Interviewer: What chemical problem does this site pose for an antibody?

Designer: The target, a DUF3024 domain-containing protein from Actinomycetes, mixes arginines and acidic residues with tryptophans and other hydrophobic side chains. A binder has to cover the greasy patches while accommodating the charges beside them. Every structure and outcome here reflects a prediction model's view of the interface, not a laboratory measurement.

Interviewer: We number residues sequentially along each chain. The target is: MAAVSTPEIHVRRIASYCAGRVPNHLRDQVQVVHNVRGSAVTIIETRPPWDGSDGEWTRRPIAQLRYDRRRWRLWWPDRRNRWHAVDAPAAHSPDPLLEILDDPTRAPFW

The starting antibody Fv is: VH: EVQLVESGGGLVQPGGSLRLSCAASGYRIVLILIHWVRQAPGKGLEWVGMIDALRGTTRFNPNFKDRFTISADTSKNTAYLQMNSLRAEDTAVYYCATLLDDPYDSYYWGQGTLVTVSS VL: DIQMTQSPSSLSASVGDRVTITCKSSQSLYDKEFGINLLAWYQQKPGKAPKLLIYWGDNLDSGVPSRFSGSGSGTDFTLTISSLQPEDFATYYCQQDYSETVTFGQGTKVEIK

Computed backbone of the complex, before any changes:
Amino acid sequence: MAAVSTPEIHVRRIASYCAGRVPNHLRDQVQVVHNVRGSAVTIIETRPPWDGSDGEWTRRPIAQLRYDRRRWRLWWPDRRNRWHAVDAPAAHSPDPLLEILDDPTRAPFW
Amino acid sequence: EVQLVESGGGLVQPGGSLRLSCAASGYRIVLILIHWVRQAPGKGLEWVGMIDALRGTTRFNPNFKDRFTISADTSKNTAYLQMNSLRAEDTAVYYCATLLDDPYDSYYWGQGTLVTVSS
Amino acid sequence: DIQMTQSPSSLSASVGDRVTITCKSSQSLYDKEFGINLLAWYQQKPGKAPKLLIYWGDNLDSGVPSRFSGSGSGTDFTLTISSLQPEDFATYYCQQDYSETVTFGQGTKVEIK
Repeated sequence: MAAVSTPEIHVRRIASYCAGRVPNHLRDQVQVVHNVRGSAVTIIETRPPWDGSDGEWTRRPIAQLRYDRRRWRLWWPDRRNRWHAVDAPAAHSPDPLLEILDDPTRAPFW
Repeated sequence: EVQLVESGGGLVQPGGSLRLSCAASGYRIVLILIHWVRQAPGKGLEWVGMIDALRGTTRFNPNFKDRFTISADTSKNTAYLQMNSLRAEDTAVYYCATLLDDPYDSYYWGQGTLVTVSS
Repeated sequence: DIQMTQSPSSLSASVGDRVTITCKSSQSLYDKEFGINLLAWYQQKPGKAPKLLIYWGDNLDSGVPSRFSGSGSGTDFTLTISSLQPEDFATYYCQQDYSETVTFGQGTKVEIK
């Protein structure tokens, strides 16, 4: 079995999306990161203690891009942390899926 | 514990202006969308608009966009509703709230602040 | 704008009764890509802010009693209280968040006989 990995250039695109999500002057209040596990890339929102105290940053999964058979598909977590597929065409690159994720009118992500 | 607290309501004459504040605690406003909703005495709920403090964008009920603006100060963790050219029909309790867009937290409404527009 | 029409505007019922409130939207609130209806139900008691009961058409919010349920899809939605309790005296609102604007139904006042 080939190594369970995702195309490096696509993971870099997802990482660039995450890094650009938060304006620089707000990065002390929230950050968006990614985590690669096997053929899945999870987009995660992290935040420090709200009052500025020292403490552990909390994490919230926002979305997950899953790579299978040279195509990406988008998944979202419901309020009970169950993953659901977005009923959208599989894509050759992350960009069409990141456009869905970044739509400010679509409720379930952010 | 997350709280939203409105302030700045009061009595104002027609044609006047008023700025309402929505101070958040227990949660950073950059993580949520802040909505303003009003309720005239004995009437139903009417959405005024919202701000996405992270992106710096707003959306408005078209009925208010010419007279009202919404802003935020992320360093003070506070959103604002600026109301201009006030009329008697703007008399209402004004709430700030989060609506259905946070999968981990319950949404929150403030206690409301009363705006009375009267001669 | 999506118009939201509730019925009835008011009702009177006794403790233990089954109460049904309907909400009709002028457009479908169903997002087929996510498989959810962008419709909520709120309860408001006199002098208090509204409280969320149901999100996405049929999901009960945390801490809300199980006698409350939501049903329907697309344009037709129903809030049901299976056995009315004294504390359920309130006004109920549906709300859509499908479009660029948020709209609420006109409200349904539930009175206890």

Each round makes a swap in the parent sequence, the best design so far. What does light-chain I36V in CDR-L1 do?

Designer: Predicted binding is sharply reduced. Isoleucine rests against target W76, while valine, one carbon shorter, makes no lasting contact and probably cannot reach the ring.

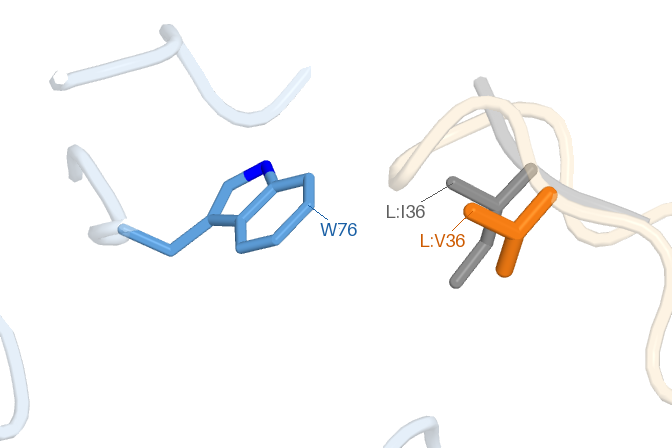
Light-chain I36V is shown with target W76, the old side chain in gray, the new one in orange and the target in blue. Only one of the repeated predictions is pictured each time, with dashes for its possible hydrogen bonds; a bond that most other predictions lack is treated as absent in the text.

Interviewer: What about heavy-chain R28F in CDR-H1?

Designer: It is expected to hurt. Arginine lies against target W50 and hydrogen-bonds to its backbone. Phenylalanine touches target Q29, P48 and W50 but does not supply that bond. Elsewhere, heavy-chain R55 loses its salt bridge to target D102.

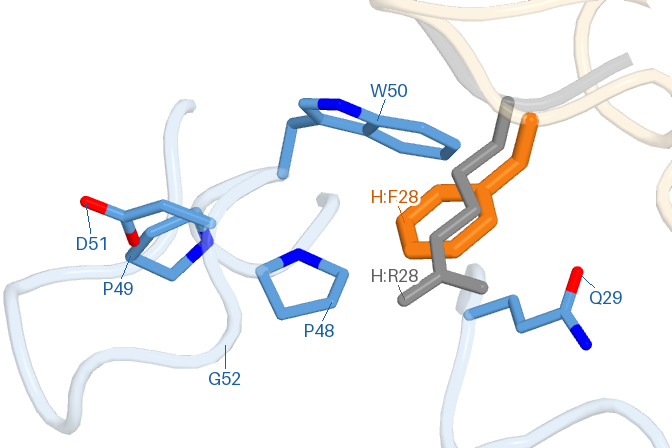
Heavy-chain R28F is shown with target Q29, P48 and W50.

Interviewer: And heavy-chain Y104E in CDR-H3?

Designer: Predicted binding is improved, and the swap joins the parent sequence. Tyrosine leans on target R60 and hydrogen-bonds to target N81. Glutamate instead forms salt bridges with target R47 and R60, which apparently outweigh the lost bond and the nearby negative charge of target E45.

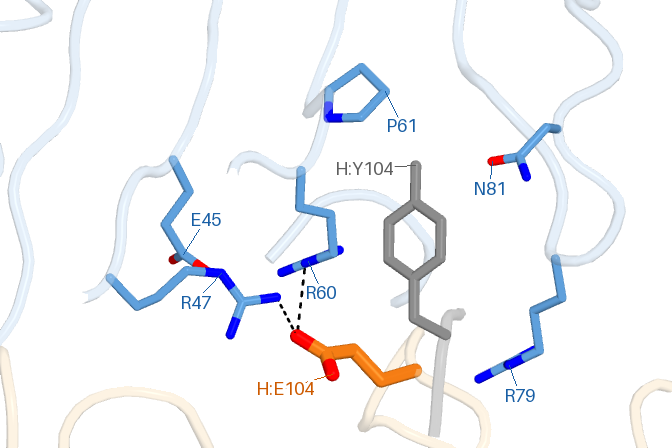
Heavy-chain Y104E is shown with target E45, R47, R60 and N81.

Interviewer: How does heavy-chain L31T in CDR-H1 fare?

Designer: Predicted binding is essentially unchanged, so leucine stays. Both residues contact target V30 and R47. The threonine variant adds a backbone hydrogen bond to that arginine, with no evident benefit.

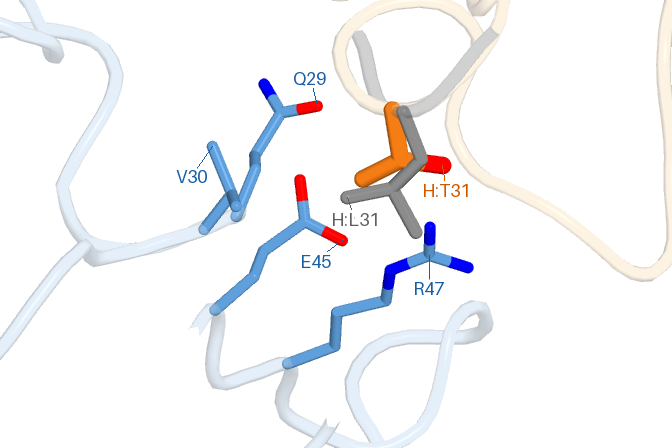
Heavy-chain L31T is shown with target V30 and R47.

Interviewer: What happens with heavy-chain D101Y in CDR-H3?

Designer: The calculation has no real preference, and aspartate remains. It only grazes target W110, whereas tyrosine settles against target A107. That small hydrophobic contact seems to add little.

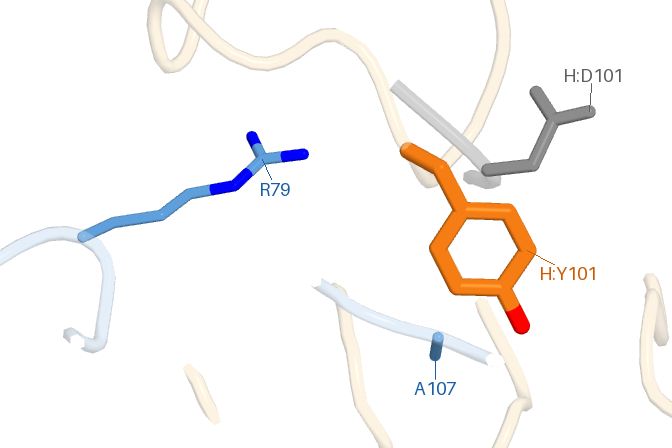
Heavy-chain D101Y is shown with target R79 and A107.

Interviewer: And heavy-chain G26N in CDR-H1?

Designer: It is predicted to be neutral and is not kept. Glycine and asparagine both merely brush target W50, so the added amide appears to find no partner.

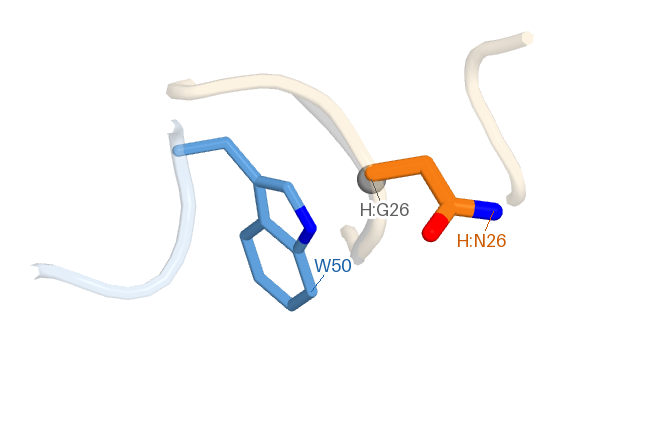
Heavy-chain G26N is shown with target W50.

Interviewer: Back in CDR-L1, what does light-chain I36L do?

Designer: It is strongly disfavored by the calculation. Leucine still touches target W76, so the local contact does not explain the drop, though heavy-chain R55 and T74 lose hydrogen bonds to target D102 and Q29, respectively. Together with the valine result, this suggests that both isoleucine's length and its branching matter.

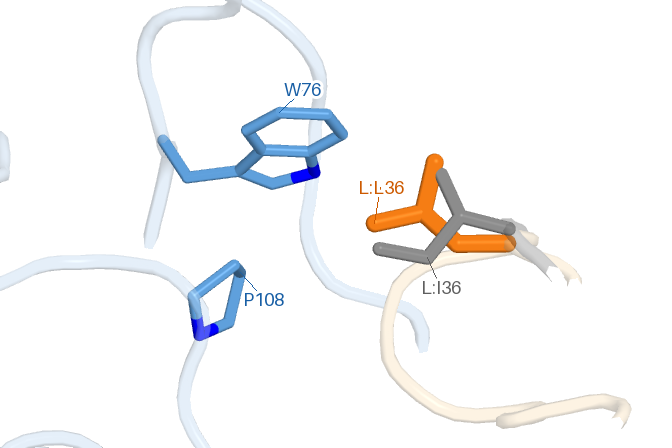
Light-chain I36L is shown with target W76 and P108.

Interviewer: How about heavy-chain R28K?

Designer: It is predicted to destabilize the complex greatly. In the parent sequence, arginine hydrogen-bonds to target Q29 and the backbone of target W50. The lysine variant cannot be placed reliably, so its contacts are unknown, but positive charge alone seems insufficient.

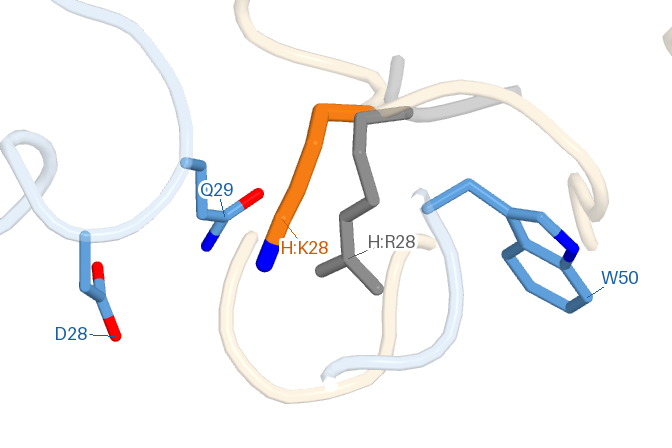
Heavy-chain R28K, laid onto the earlier design's pose, is shown with target D28, Q29 and W50.

Interviewer: What does heavy-chain P103A do in CDR-H3?

Designer: It leaves predicted binding about the same, and proline stays. Both residues sit against target P108, F109 and W110. Alanine has the backbone NH that proline lacks, and gains a backbone-to-backbone hydrogen bond with target W110, perhaps offset by a looser loop.

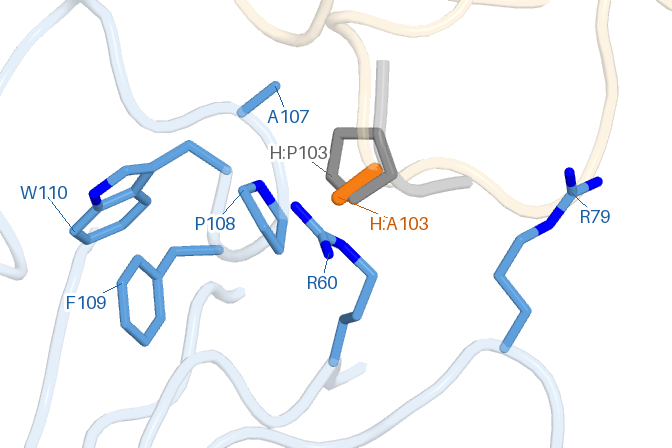
Heavy-chain P103A is shown with target P108, F109 and W110.

Interviewer: And heavy-chain Y107D, in the same loop?

Designer: Predicted binding is reduced. Tyrosine lies against target R79, while aspartate makes no stable contact, despite its complementary charge. Other loop residues pick up contacts with that arginine, but they apparently cannot replace the ring.

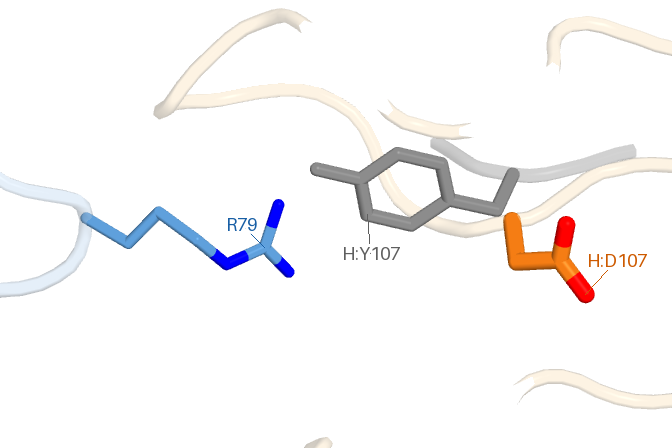
Heavy-chain Y107D is shown with target R79.

Interviewer: What comes of heavy-chain Y27W in CDR-H1?

Designer: It is expected to hurt badly. Tyrosine only skims target R47 and W50 in this parent sequence, and the tryptophan variant yields no trustworthy arrangement. The larger ring may disturb the loop, but the contacts do not establish a cause.

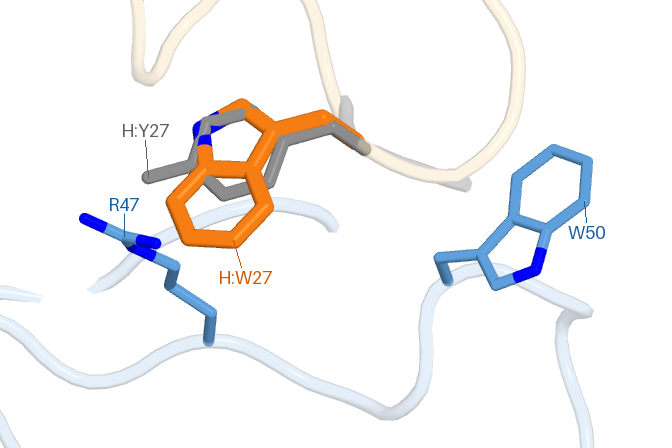
Heavy-chain Y27W is shown with target R47 and W50.

Interviewer: How does heavy-chain D102S in CDR-H3 fare?

Designer: It is predicted to stabilize the complex and is carried forward. Serine keeps aspartate's backbone hydrogen bond to target R79, and the backbones of heavy-chain L100 and E104 now bond to that arginine too. Heavy-chain P103 gains contact with target R60, and heavy-chain E104 no longer sits close to target E45. The smaller, neutral side chain may let the loop settle more snugly.

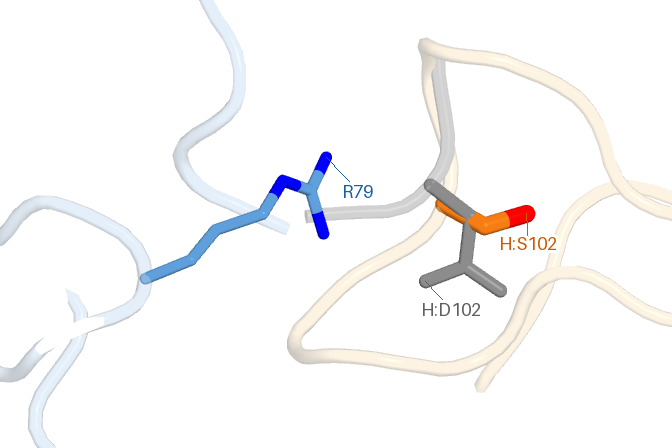
Heavy-chain D102S is shown with target R79.

Interviewer: What does light-chain F34W do in CDR-L1?

Designer: Predicted binding is greatly reduced. Phenylalanine nestles among target W76, V86, R106, A107 and F109. With tryptophan, the model finds no dependable placement, possibly because this largely hydrophobic pocket has no room for a second ring.

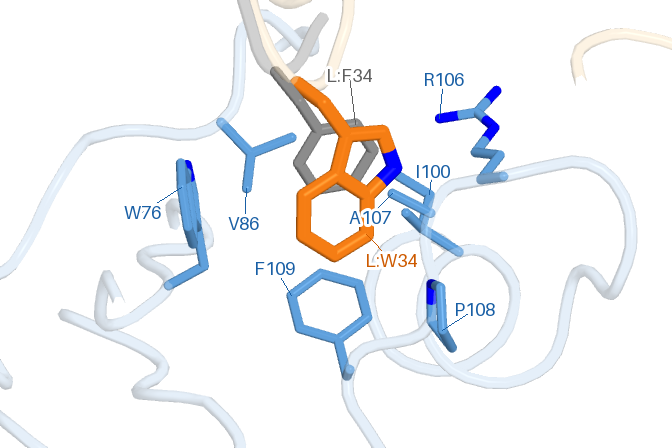
Light-chain F34W is shown with target W76, V86, R106, A107 and F109.

Interviewer: What about heavy-chain D101N?

Designer: Predicted binding is effectively unchanged, so the swap is dropped. Aspartate scarcely reaches target W110, and asparagine only brushes target A107 and W110. As with tyrosine, the side chain at this peripheral position seems to matter little.

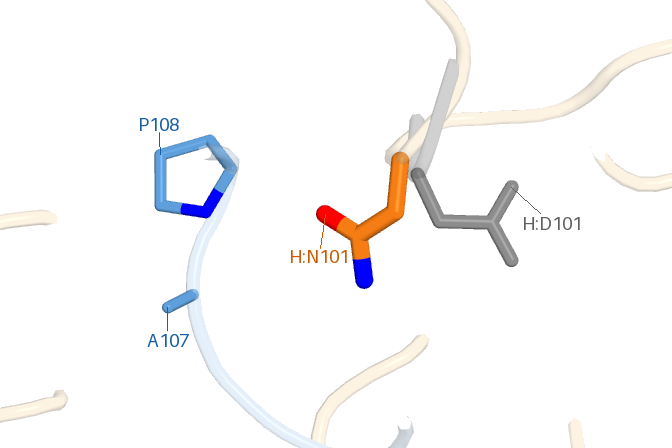
Heavy-chain D101N is shown with target A107 and P108.

Interviewer: How does heavy-chain R28F fare in the current parent sequence?

Designer: It is again disfavored by the calculation. The ring meets target Q29, P48 and W50, but arginine's hydrogen bonds to target Q29 and W50 disappear. Farther away, heavy-chain E104 loses its salt bridge to target R60.

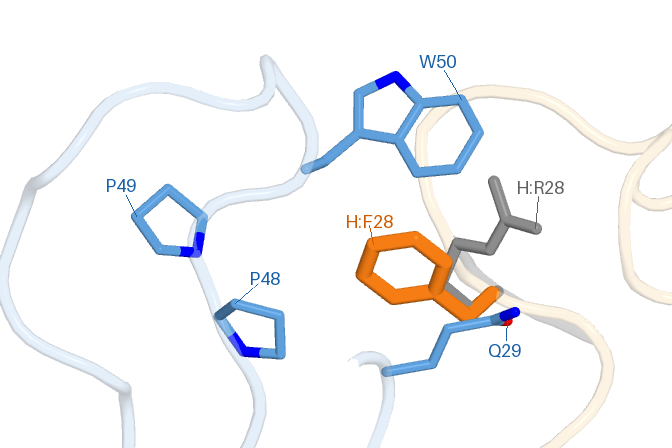
Heavy-chain R28F is shown with target Q29, P48, P49 and W50.

Interviewer: And heavy-chain P103A, now with serine beside it?

Designer: Predicted binding is about unchanged, and proline is retained. Here proline touches target R60 and W110, and its backbone bonds to target R79. Alanine lies against target P108, F109 and W110, bonding backbone to backbone with that tryptophan. Meanwhile, heavy-chain L100 and S102 lose their bonds to target R79, so gains and losses may cancel.

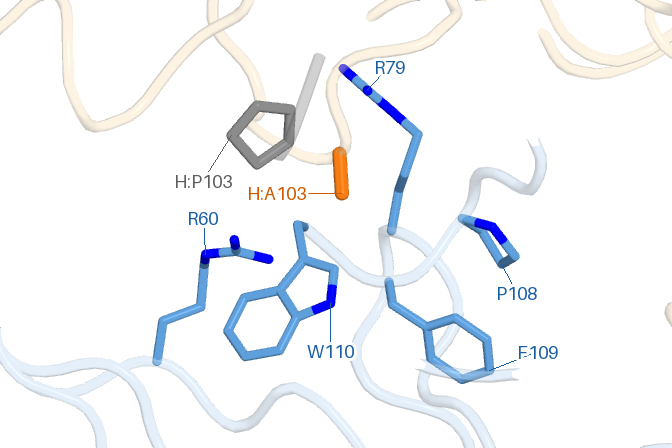
Heavy-chain P103A is shown with target R60, R79, P108, F109 and W110.

Interviewer: What happens with heavy-chain R28L?

Designer: It is predicted to destabilize the complex severely. Leucine contacts target Q29 and W50 without arginine's hydrogen bonds, and heavy-chain R55 and T74 also lose bonds to the target. Given phenylalanine and lysine too, this position appears to depend on arginine's flat, hydrogen-bonding guanidinium group.

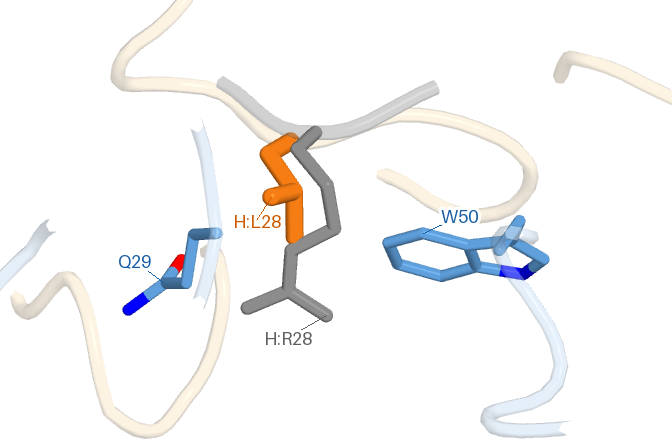
Heavy-chain R28L is shown with target Q29 and W50.

Interviewer: Which design comes out best overall?

Designer: The one carrying heavy-chain Y104E and D102S. Its predicted binding is improved over the start, and its interface is modelled with confidence. Its sequence is: VH: EVQLVESGGGLVQPGGSLRLSCAASGYRIVLILIHWVRQAPGKGLEWVGMIDALRGTTRFNPNFKDRFTISADTSKNTAYLQMNSLRAEDTAVYYCATLLDSPEDSYYWGQGTLVTVSS VL: DIQMTQSPSSLSASVGDRVTITCKSSQSLYDKEFGINLLAWYQQKPGKAPKLLIYWGDNLDSGVPSRFSGSGSGTDFTLTISSLQPEDFATYYCQQDYSETVTFGQGTKVEIK

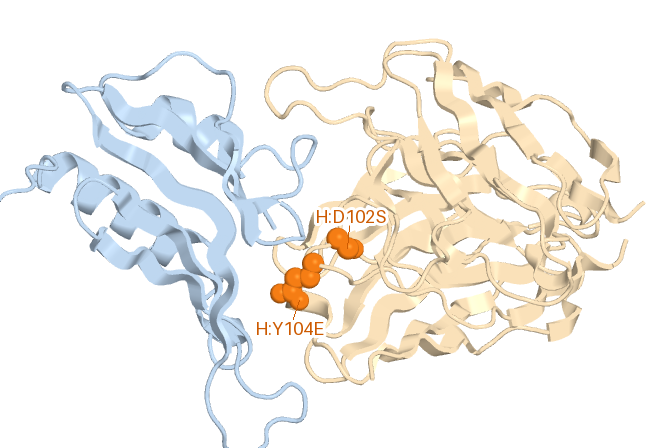
The final complex is shown with the target in pale blue, the binder in pale orange and the side chains that differ from the start as orange spheres.

Interviewer: So what does this target want from a binder?

Designer: In CDR-H3, the predictions favor glutamate at heavy-chain 104 to pair with target R47 and R60, a small neutral serine at heavy-chain 102 where the loop's backbone engages target R79, and tyrosine at heavy-chain 107 against that same arginine. They also favor arginine at heavy-chain 28 for target Q29 and W50, and closely fitting hydrophobic residues around target W76, namely light-chain F34 and I36.

Heavy-chain 26, 31, 101 and 103 tolerate the swaps tried, without predicted gain. The calculations argue against enlarging heavy-chain Y27 or light-chain F34 to tryptophan, trading the ring of heavy-chain Y107 for an acid, or treating lookalikes as interchangeable, whether lysine for heavy-chain R28 or valine and leucine for light-chain I36.